# Fitting an antibody Fv to an acidic site on a DUF3303 protein

This site asks a binder to cover exposed hydrophobic side chains while accommodating the carboxylates around them. The target, a DUF3303 domain-containing protein from Cyanobacteriota, presents F3, F55, F58 and L59 alongside a glycine-rich strand and numerous aspartates and glutamates. All structures and outcomes here are computed predictions, not measurements.

Target sequence: MTFYELIWRGEGCGDAADLEEALAFFQELKPKTMDWQAVCADPQYSPTIRRYTSFEAFLDNEDEVETIHPSADLLQRFAPEGPDA

Starting Fv: VH: EVQLVESGGGLVQPGGSLRLSCAASGFTLNFYFMNWVRQAPGKGLEWVGEIFSHRGGPTTHYAESVKGRFTISRDDSKNSLYLQMNSLKTEDTAVYYCARLKVKKPRPGLPNIDGSPWGQGTTVTVSS VL: DIVMTQTPLSLSVTPGQPASISCKSSQSLLKSSGNNLLNWVLQKPGQSPQRLIYEASNRDSGVPDRFSGSGSGTDFTLKISRVEAEDVGVYYCMQYSSGITFGQGTKLEIK

Predicted structure:
């Protein structure tokens, strides 16, 4: 079962079961004063996704099979619309 | 800054139970492997077990010497780690530490921000 | 289970002289990424353990450069180029490749 490690500001901060969940997770971390273009241009944030073949592979310190650096455009497409209230 | 503080040690008879706590500050426990390590009087360090929590729930591993008797848990609302010790034996007499032991996997092009804090320890004495 | 064997178990060193501690693992700690999953830990008298070296050769922040780690696979070495009085304590190697296992410890004393 695929395991996605989520990295923000140089630290592992969460996990996801698929890419859509991973991209949605970053929306909760984005500063409200910045858009995704600004975040991705600033190397201090560096949203990064590592994909492992399984959670067990991650636990055993095996190498990730893919590293994904999502673009600002991709992250913007997963930005939530305004409040559902 | 980053700090771990153990508590709950004491004197207990063989066959008894005891629950140790470890309070973390300066970081949140989520997405870290957390460990218990013990040290018997005059002896070396012995790993007791680990816990890692993720979206699929907690995963724990234990040293063979404590498997079935000890249980590691955590309470994220209190940012705390616990060790429940049952069926205690005199051989379990030790100072118990909580610690972050595993290094986060290096990431090319990203800073390796790493701390490996240990608490001050709490003493458990199992004696009749 | 990975067995960690330290040599020597005790060292007595004149201040200013070098010290060397060997650690051998029963299985390779080298991952395909090139990382060795081995740390060195020091416990000074009356204190909690503290990490000195991570991933075989990297010094933690605040660790003097007279400490260096080397080795790969199954054979690892911690060196102190010039021993100082503050270096006394027990040194442990620790693997985290499969479970976690400590070496027996090497007690470093002055004189």
């Amino acid at each position: 079962m695929t395991f996605y490690e989520l990295i923000w500001r140089g630290e592992g901060c969460g996990d996801a079961a698929d890419l859509e969940e991973a991209l949605a997770f970053f929306q909760e971390l984005k500063p409200k004063t910045m858009d995704w273009q600004a975040v991705c241009a600033d190397p201090q944030y560096s949203p990064t996704i590592r994909r492992y073949t399984s959670f067990e592979a991650f636990l055993d310190n095996e190498d990730e099979v893919e590293t994904i650096h999502p673009s600002a455009d991709l992250l913007q497409r997963f930005a939530p619309e305004g409040p559902d209230a | 800054e980053v700090q771990l503080v153990e508590s709950g040690g004491g004197l207990v008879q063989p066959g008894g139970s005891l629950r140790l706590s470890c309070a973390a500050s300066g970081f949140t426990l989520n997405f870290y492997f957390m460990n218990w390590v013990r040290q018997a009087p005059g002896k070396g360090l012995e790993w007791v077990g680990e816990i890692f929590s993720h979206r699929g729930g907690p995963t724990t591993h234990y040293a063979e010497s404590v498997k079935g008797r000890f249980t590691i848990s955590r309470d994220d609302s209190k940012n705390s780690l616990y060790l429940q010790m049952n069926s205690l034996k005199t051989e379990d007499t030790a100072v118990y530490y909580c610690a972050r032991l595993k290094v986060k996997k290096p990431r090319p092009g990203l800073p390796n921000i790493d701390g490996s804090p240990w608490g001050q320890g709490t003493t458990v004495t199992v004696s009749s | 289970d990975i067995v960690m064997t330290q040599t020597p178990l005790s060292l007595s060193v004149t201040p200013g002289q070098p010290a060397s501690i060997s650690c051998k693992s029963s299985q390779s700690l080298l991952k395909s990424s090139g990382n060795n999953l081995l740390n060195w830990v020091l416990q000074k008298p009356g204190q909690s353990p503290q990490r000195l070296i991570y991933e075989a050769s990297n010094r933690d922040s605040g660790v003097p450069d007279r400490f260096s780690g080397s080795g790969s696979g199954t054979d690892f070495t911690l060196k102190i180029s010039r021993v100082e009085a503050e270096d006394v304590g027990v040194y442990y190697c620790m693997q985290y490749s499969s479970g976690i296992t400590f070496g027996q410890g090497t007690k470093l004393e002055i004189k």

Numbering is sequential along each chain, and binder residues are marked heavy or light. Each mutant is made from and compared with the parent, the best design so far.

## 1. Heavy K102R + R107L

Heavy K102R + R107L appears beneficial to predicted binding. In CDR-H3, heavy K102 only grazes target L59, whereas arginine hydrogen-bonds to its backbone. Heavy R107 skims target G10 and E11, whereas leucine settles against target I7, G10 and T48. Either the added hydrogen bond or the nonpolar packing could account for the gain, which comes despite a lost backbone bond from light S33 to target D63. Both substitutions carry forward.

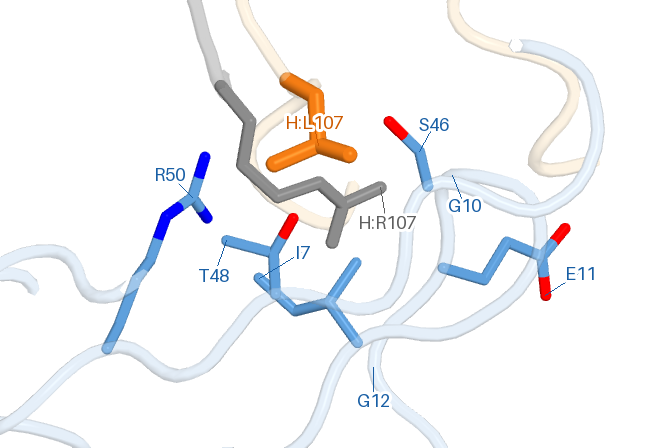
Heavy R107L, with the old side chain gray, the new one orange and target residues including I7, G10 and T48 blue. These views use one predicted model apiece and draw its polar contacts as dashes; the description keeps to bonds found in a majority of the models.

## 2. Heavy N30Q

By the model's reckoning, heavy N30Q is a weaker binder than the parent. The CDR-H1 asparagine brushes target C13, while glutamine finds no lasting partner. Heavy R55 gains packing against target E21, but heavy F31 loses target F3, E5 and D15, suggesting that the longer amide unsettles its neighbor. The parent stays.

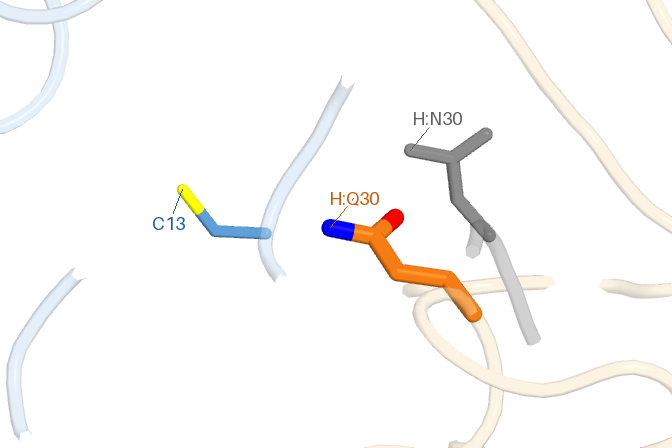
Heavy N30Q beside target C13.

## 3. Heavy F52L + K105R

Following heavy F52L + K105R, the Fv is expected to bind far less tightly. In the parent, heavy F52 lies against target F55 and F58. Heavy K105 meets target R50 through packing and a backbone hydrogen bond, and forms salt bridges with target D63 and E64. The mutant cannot be placed reliably, so lost aromatic packing and altered charge geometry both remain possible causes.

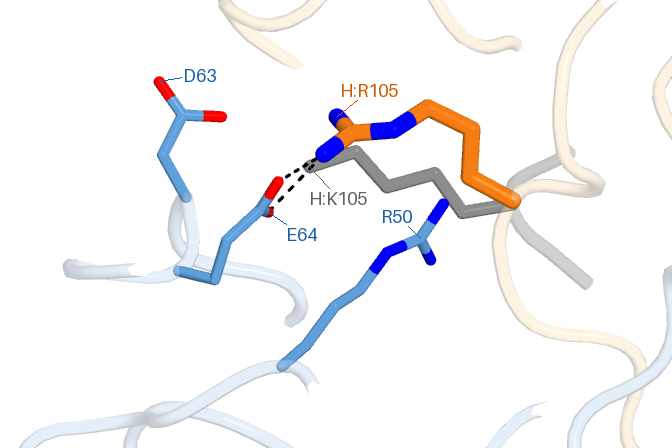
Heavy K105R with target R50, D63 and E64.

## 4. Heavy H54N + K104R

With heavy H54N + K104R, predicted binding worsens. Heavy H54 rests on target F3 and F55, while asparagine contacts target D15 instead. At heavy 104, arginine trades lysine's hydrogen bond to the target G12 backbone for a salt bridge with target E5 and contact with F58. Leaving the two aromatic rings may outweigh those gains, but the substitutions are not tested separately.

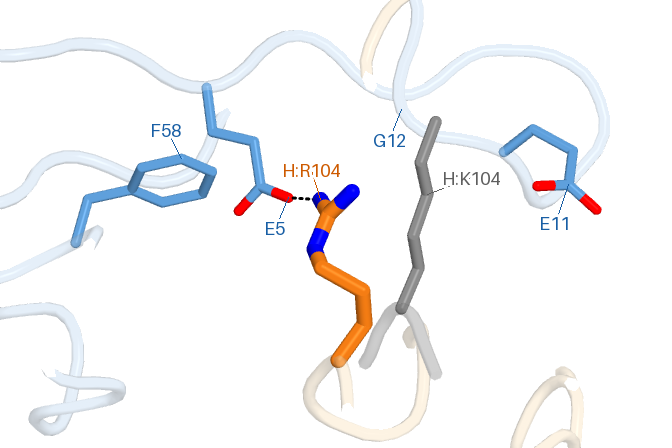
Heavy K104R with target E5, E11, G12 and F58.

## 5. Heavy F31L + K105H

For heavy F31L + K105H, computed binding strength shrinks sharply. Heavy F31 normally spans the target strand from G12 to D15 and reaches target F3, E5 and F58. Leucine lacks its flat face, and a mostly neutral histidine at heavy 105 is a poor partner for target D63 and E64. Either could matter, but no dependable complex emerges.

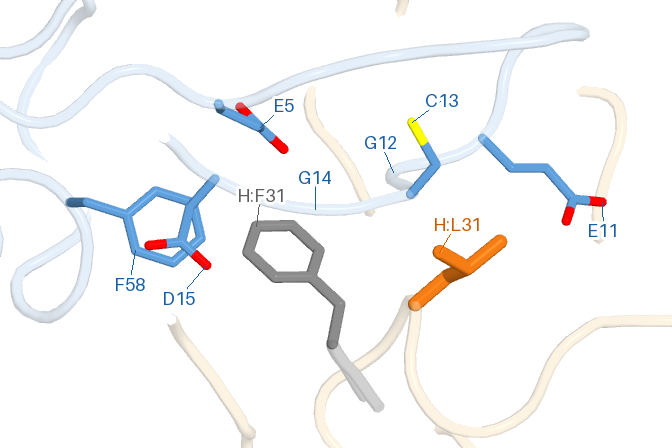
Heavy F31L with target E5, E11 through D15, and F58.

## 6. Heavy N30Y + light L37N

Heavy N30Y + light L37N, as modeled, appears to impair binding severely. In the parent, heavy N30 only brushes target C13, and light L37 leans on target N61. The pair adds bulk at one position and removes nonpolar surface at the other. Without a trustworthy pose, the cause is unresolved.

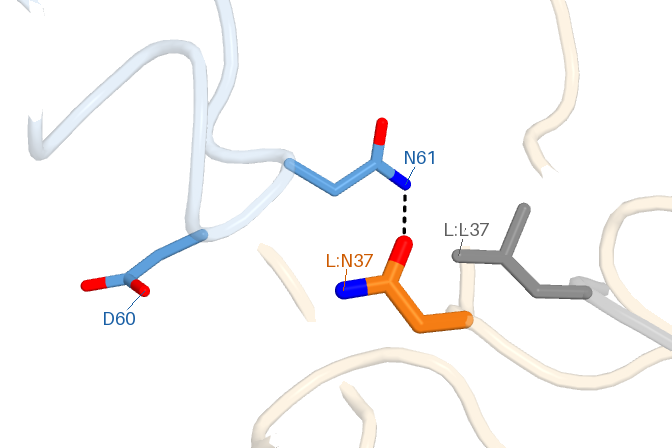
Light L37N beside target D60 and N61.

## 7. Heavy R55Y

Heavy R55Y appears detrimental to predicted binding. Tyrosine keeps this CDR-H2 position's packing and backbone hydrogen bond with target D15, adds contact with target F3, A16 and A17, and bonds to the target T2 backbone. It gives up arginine's salt bridge to target E21, however, so charge pairing seems worth more here than wider coverage.

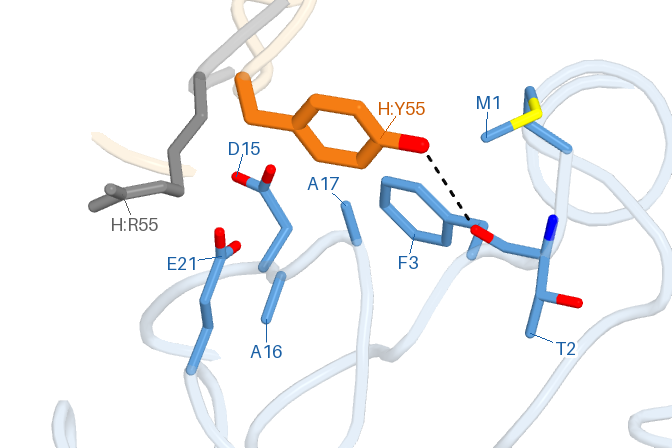
Heavy R55Y with target T2, F3, D15, A16, A17 and E21.

## 8. Heavy H54I + R55H

The model rates heavy H54I + R55H a weaker binder than the parent. Isoleucine at heavy 54 retains target F3 and F55 and adds D15. Histidine at heavy 55 keeps the backbone bond to target D15 but offers target E21 a hydrogen bond in place of a salt bridge. This fits a preference for positive charge there, although the isoleucine may contribute.

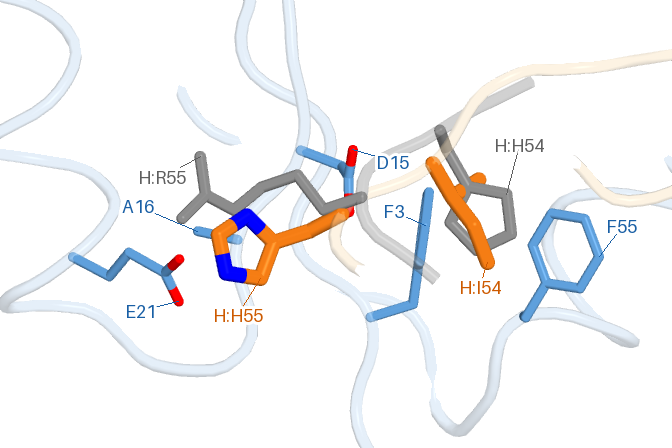
Heavy H54I + R55H with target F3, D15, A16, E21 and F55.

## 9. Heavy H54L + K104Q

Following heavy H54L + K104Q, the Fv is predicted to bind less tightly. Leucine preserves contact with target F3 and F55, while glutamine drops the bond to target G12 and only skims target F58 and N61. The pose also shifts: heavy T28 replaces heavy Y32 at target E11, light K31 and N35 gain contacts, and light L37 leaves target N61. The cost cannot be assigned to any one contact.

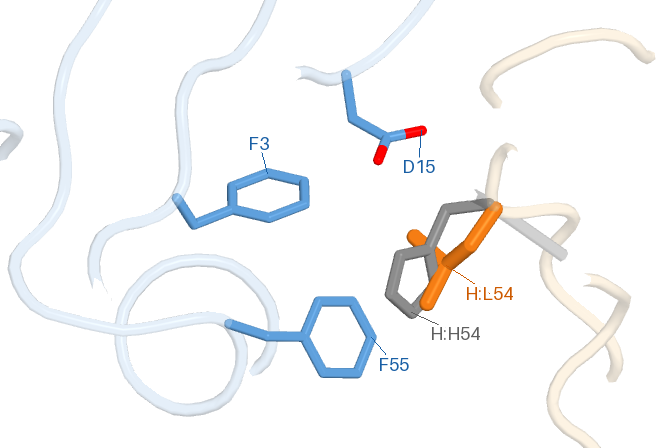
Heavy H54L with target F3, D15 and F55.

## 10. Heavy F31I + light L37I

With heavy F31I + light L37I, modeled binding worsens greatly. Beta-branched side chains replace both the ring over the target's glycine-rich strand and the leucine against target N61. No reliable pose results, which suggests that hydrophobicity alone is insufficient at one or both positions.

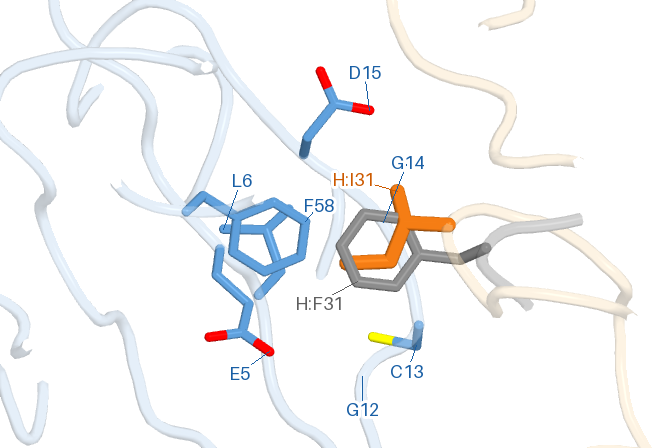
Heavy F31I with target E5, L6, G12 through D15, and F58.

## 11. Heavy F31K + I113Y

For heavy F31K + I113Y, predicted binding strength falls steeply. A flexible cation replaces the broadly packed heavy F31 ring, and a larger aromatic replaces heavy I113 against target E11. Nearby acids apparently do not compensate, though the mutant's placement is too uncertain to interpret.

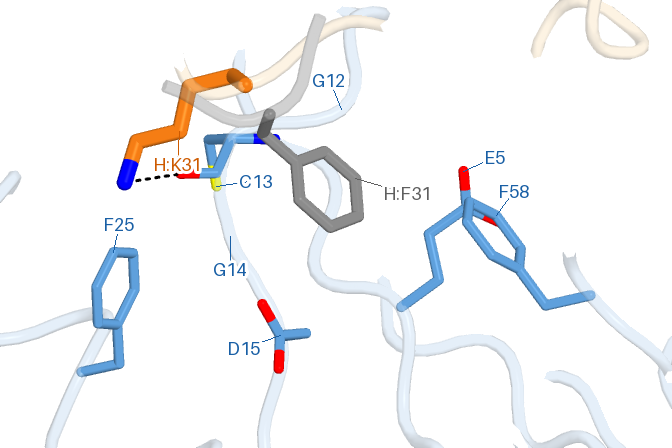
Heavy F31K with target E5, G12 through D15, F25 and F58.

## 12. Heavy H54K + L110I

Modeling heavy H54K + L110I suggests badly impaired binding. The parent's heavy H54 sits against target F3 and F55, while heavy L110 lightly touches target G10 and S46. A charge beside those rings may be costly, but there is no credible pose to confirm this or to clear the isoleucine.

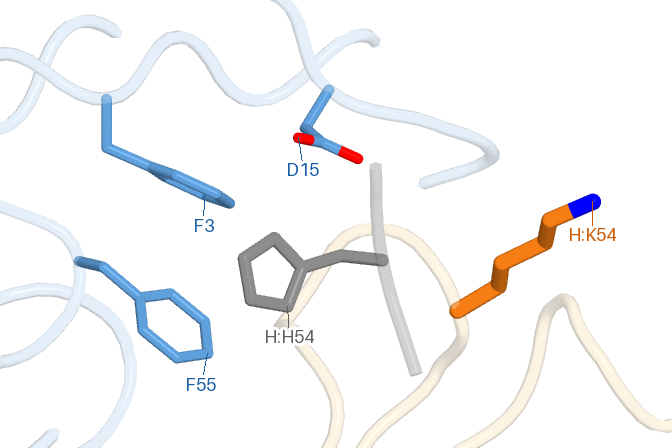
Heavy H54K laid onto the parent's pose, with target F3, D15 and F55.

## 13. Light N35R

Light N35R appears beneficial to predicted binding. Neither side chain at this CDR-L1 position holds a steady target contact. Elsewhere, heavy H61 gains packing with target L59 and light K31 with target N61, and light S33 regains its backbone bond to target D63. The effect seems indirect, perhaps through loop positioning or attraction to the acidic surface. This mutant becomes the parent.

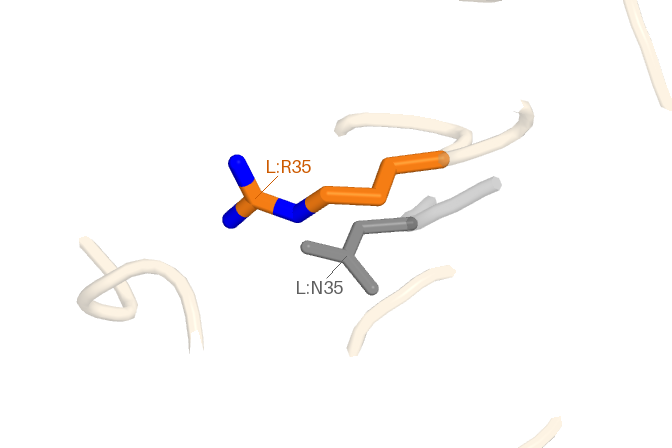
Light N35R, with no target residue close enough to draw.

## 14. Heavy F31M

By the model's reckoning, heavy F31M is a far weaker binder than the parent. Methionine still covers target G12, C13 and G14 but loses target F3, E5, D15 and F58. Heavy H61, heavy K105 and light S32 each lose a contact too. This single substitution implicates the ring directly: its flat face probably suits the exposed glycine backbone while bridging to the target's aromatics.

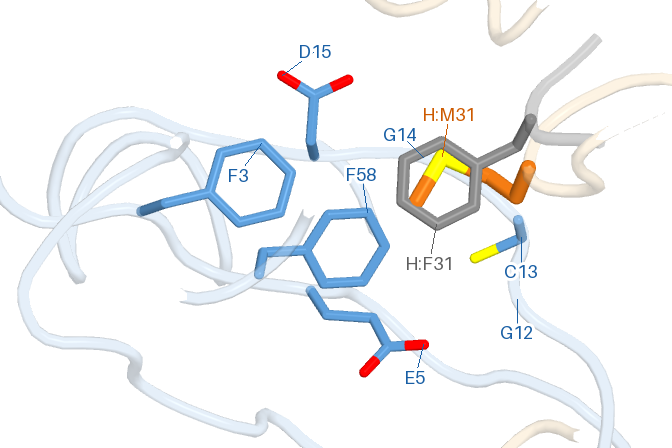
Heavy F31M with target F3, E5, G12 through D15, and F58.

## 15. Heavy F33Y + K104L

Following heavy F33Y + K104L, the Fv is expected to bind much less tightly. Tyrosine adds a hydroxyl where heavy F33 meets nonpolar target F58 and L59, and leucine removes the amine that bonds to target G12. Burying that hydroxyl could be unfavorable, but the mutant has no dependable structure in which to check.

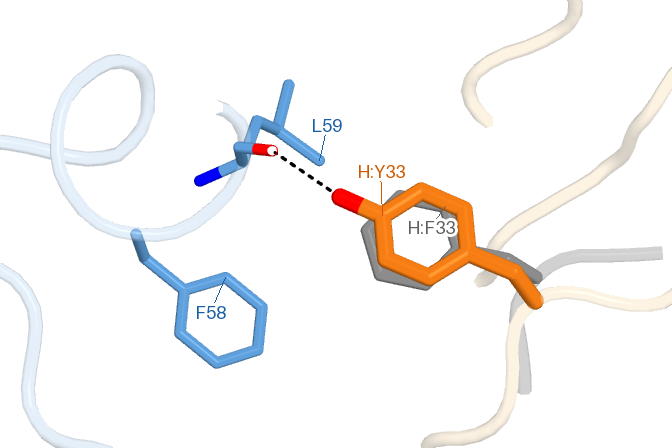
Heavy F33Y beside target F58 and L59.

## 16. Light S97A

With light S97A, predicted binding holds. Serine and alanine at this CDR-L3 position both make only glancing contact with target D60 and N61, so the hydroxyl seems dispensable. The parent keeps its serine.

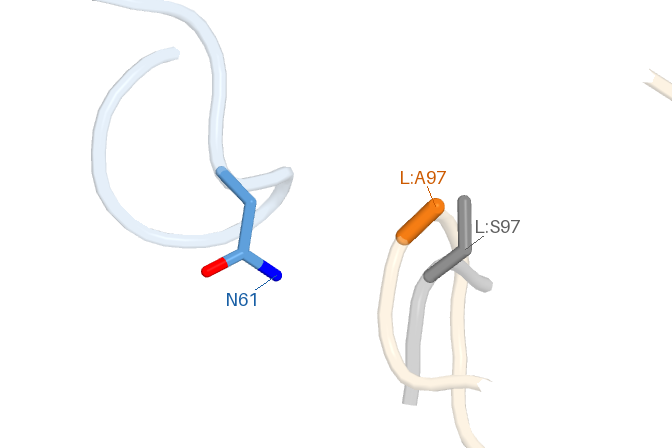
Light S97A beside target N61.

## 17. Heavy F31N + light S97N

For heavy F31N + light S97N, computed binding strength shrinks greatly. Heavy N31 contacts target G12 through G14 and hydrogen-bonds to the backbone there, but abandons target F3, E5, D15 and F58. Light N97 stays peripheral, near target N61. New contacts from heavy F52, K104 and K105 do not rescue the pair, and the resemblance to heavy F31M points to the missing ring.

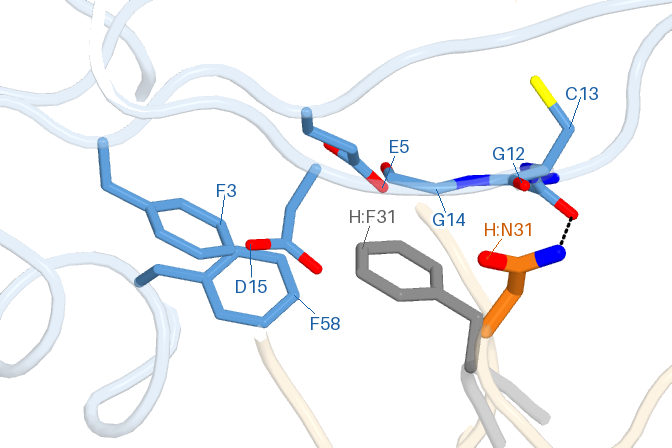
Heavy F31N with target F3, E5, G12 through D15, and F58.

## 18. Heavy Y32K + K104P

Heavy Y32K + K104P, as modeled, appears to enhance binding. Lysine at heavy 32 loses tyrosine's hydrogen bond to target E11 and merely grazes target E11 and G12. Proline at heavy 104 loses the bond to target G12 and has no stable partner.

Elsewhere, heavy F52 gains target L59, and heavy H54 gains packing and a hydrogen bond with target D15, while heavy T59, heavy H61 and light K31 each lose a contact. The local contacts do not explain the improvement. Proline may stiffen CDR-H3, or lysine may suit the acidic surroundings. Both substitutions are kept.

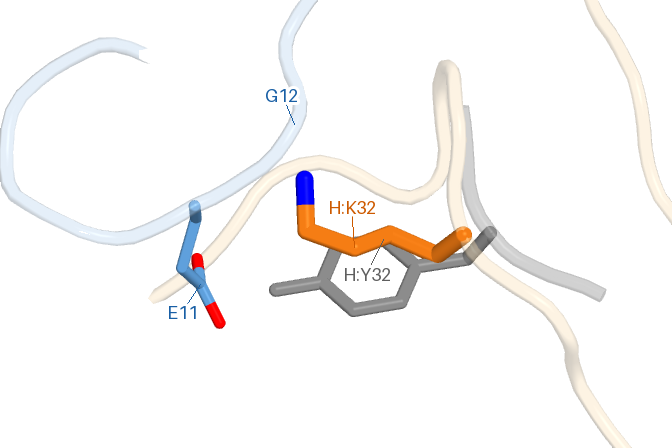
Heavy Y32K beside target E11 and G12.

## The resulting design

Mutant 18 is the best overall, carrying heavy Y32K + K102R + K104P + R107L and light N35R. Its predicted binding is far better than that of the starting Fv, and its interface is modeled with moderate confidence.

Final Fv: VH: EVQLVESGGGLVQPGGSLRLSCAASGFTLNFKFMNWVRQAPGKGLEWVGEIFSHRGGPTTHYAESVKGRFTISRDDSKNSLYLQMNSLKTEDTAVYYCARLRVPKPLPGLPNIDGSPWGQGTTVTVSS VL: DIVMTQTPLSLSVTPGQPASISCKSSQSLLKSSGRNLLNWVLQKPGQSPQRLIYEASNRDSGVPDRFSGSGSGTDFTLKISRVEAEDVGVYYCMQYSSGITFGQGTKLEIK

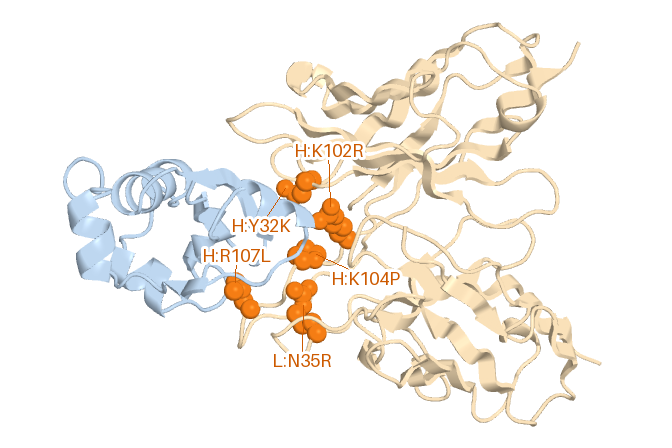
The final complex, with the target pale blue, the binder pale orange and side chains that differ from the start as orange spheres.

## What this target wants

The predictions favor an aromatic center with positive charges around it. The clearest preference is for phenylalanine at heavy 31, across target G12 through D15, since every mutant replacing it fares far worse. Heavy F33 and F52 cover the target's F55, F58 and L59 patch, with heavy H54 alongside. These three look worth keeping, although they are changed only in paired substitutions.

Around that center, the models favor arginine at heavy 55 for target E21. They also pair heavy R100 with target E11, and heavy K105 with target D63 and E64. A hydrogen-bonding arginine at heavy 102 and a nonpolar leucine at heavy 107 are favored together, as are heavy K32 and P104. CDR-L1 supplies small hydroxyl groups at light S32 and S33 for target D63, packing from light L37 for target N61, and apparently indirect help from light R35.

The predictions argue against aliphatic or polar replacements for heavy F31, against removing the charge at heavy 55, and against enlarging heavy N30. They also caution against judging a substitution by its own contacts alone, because a side chain can touch more of the target while the design as a whole fares worse.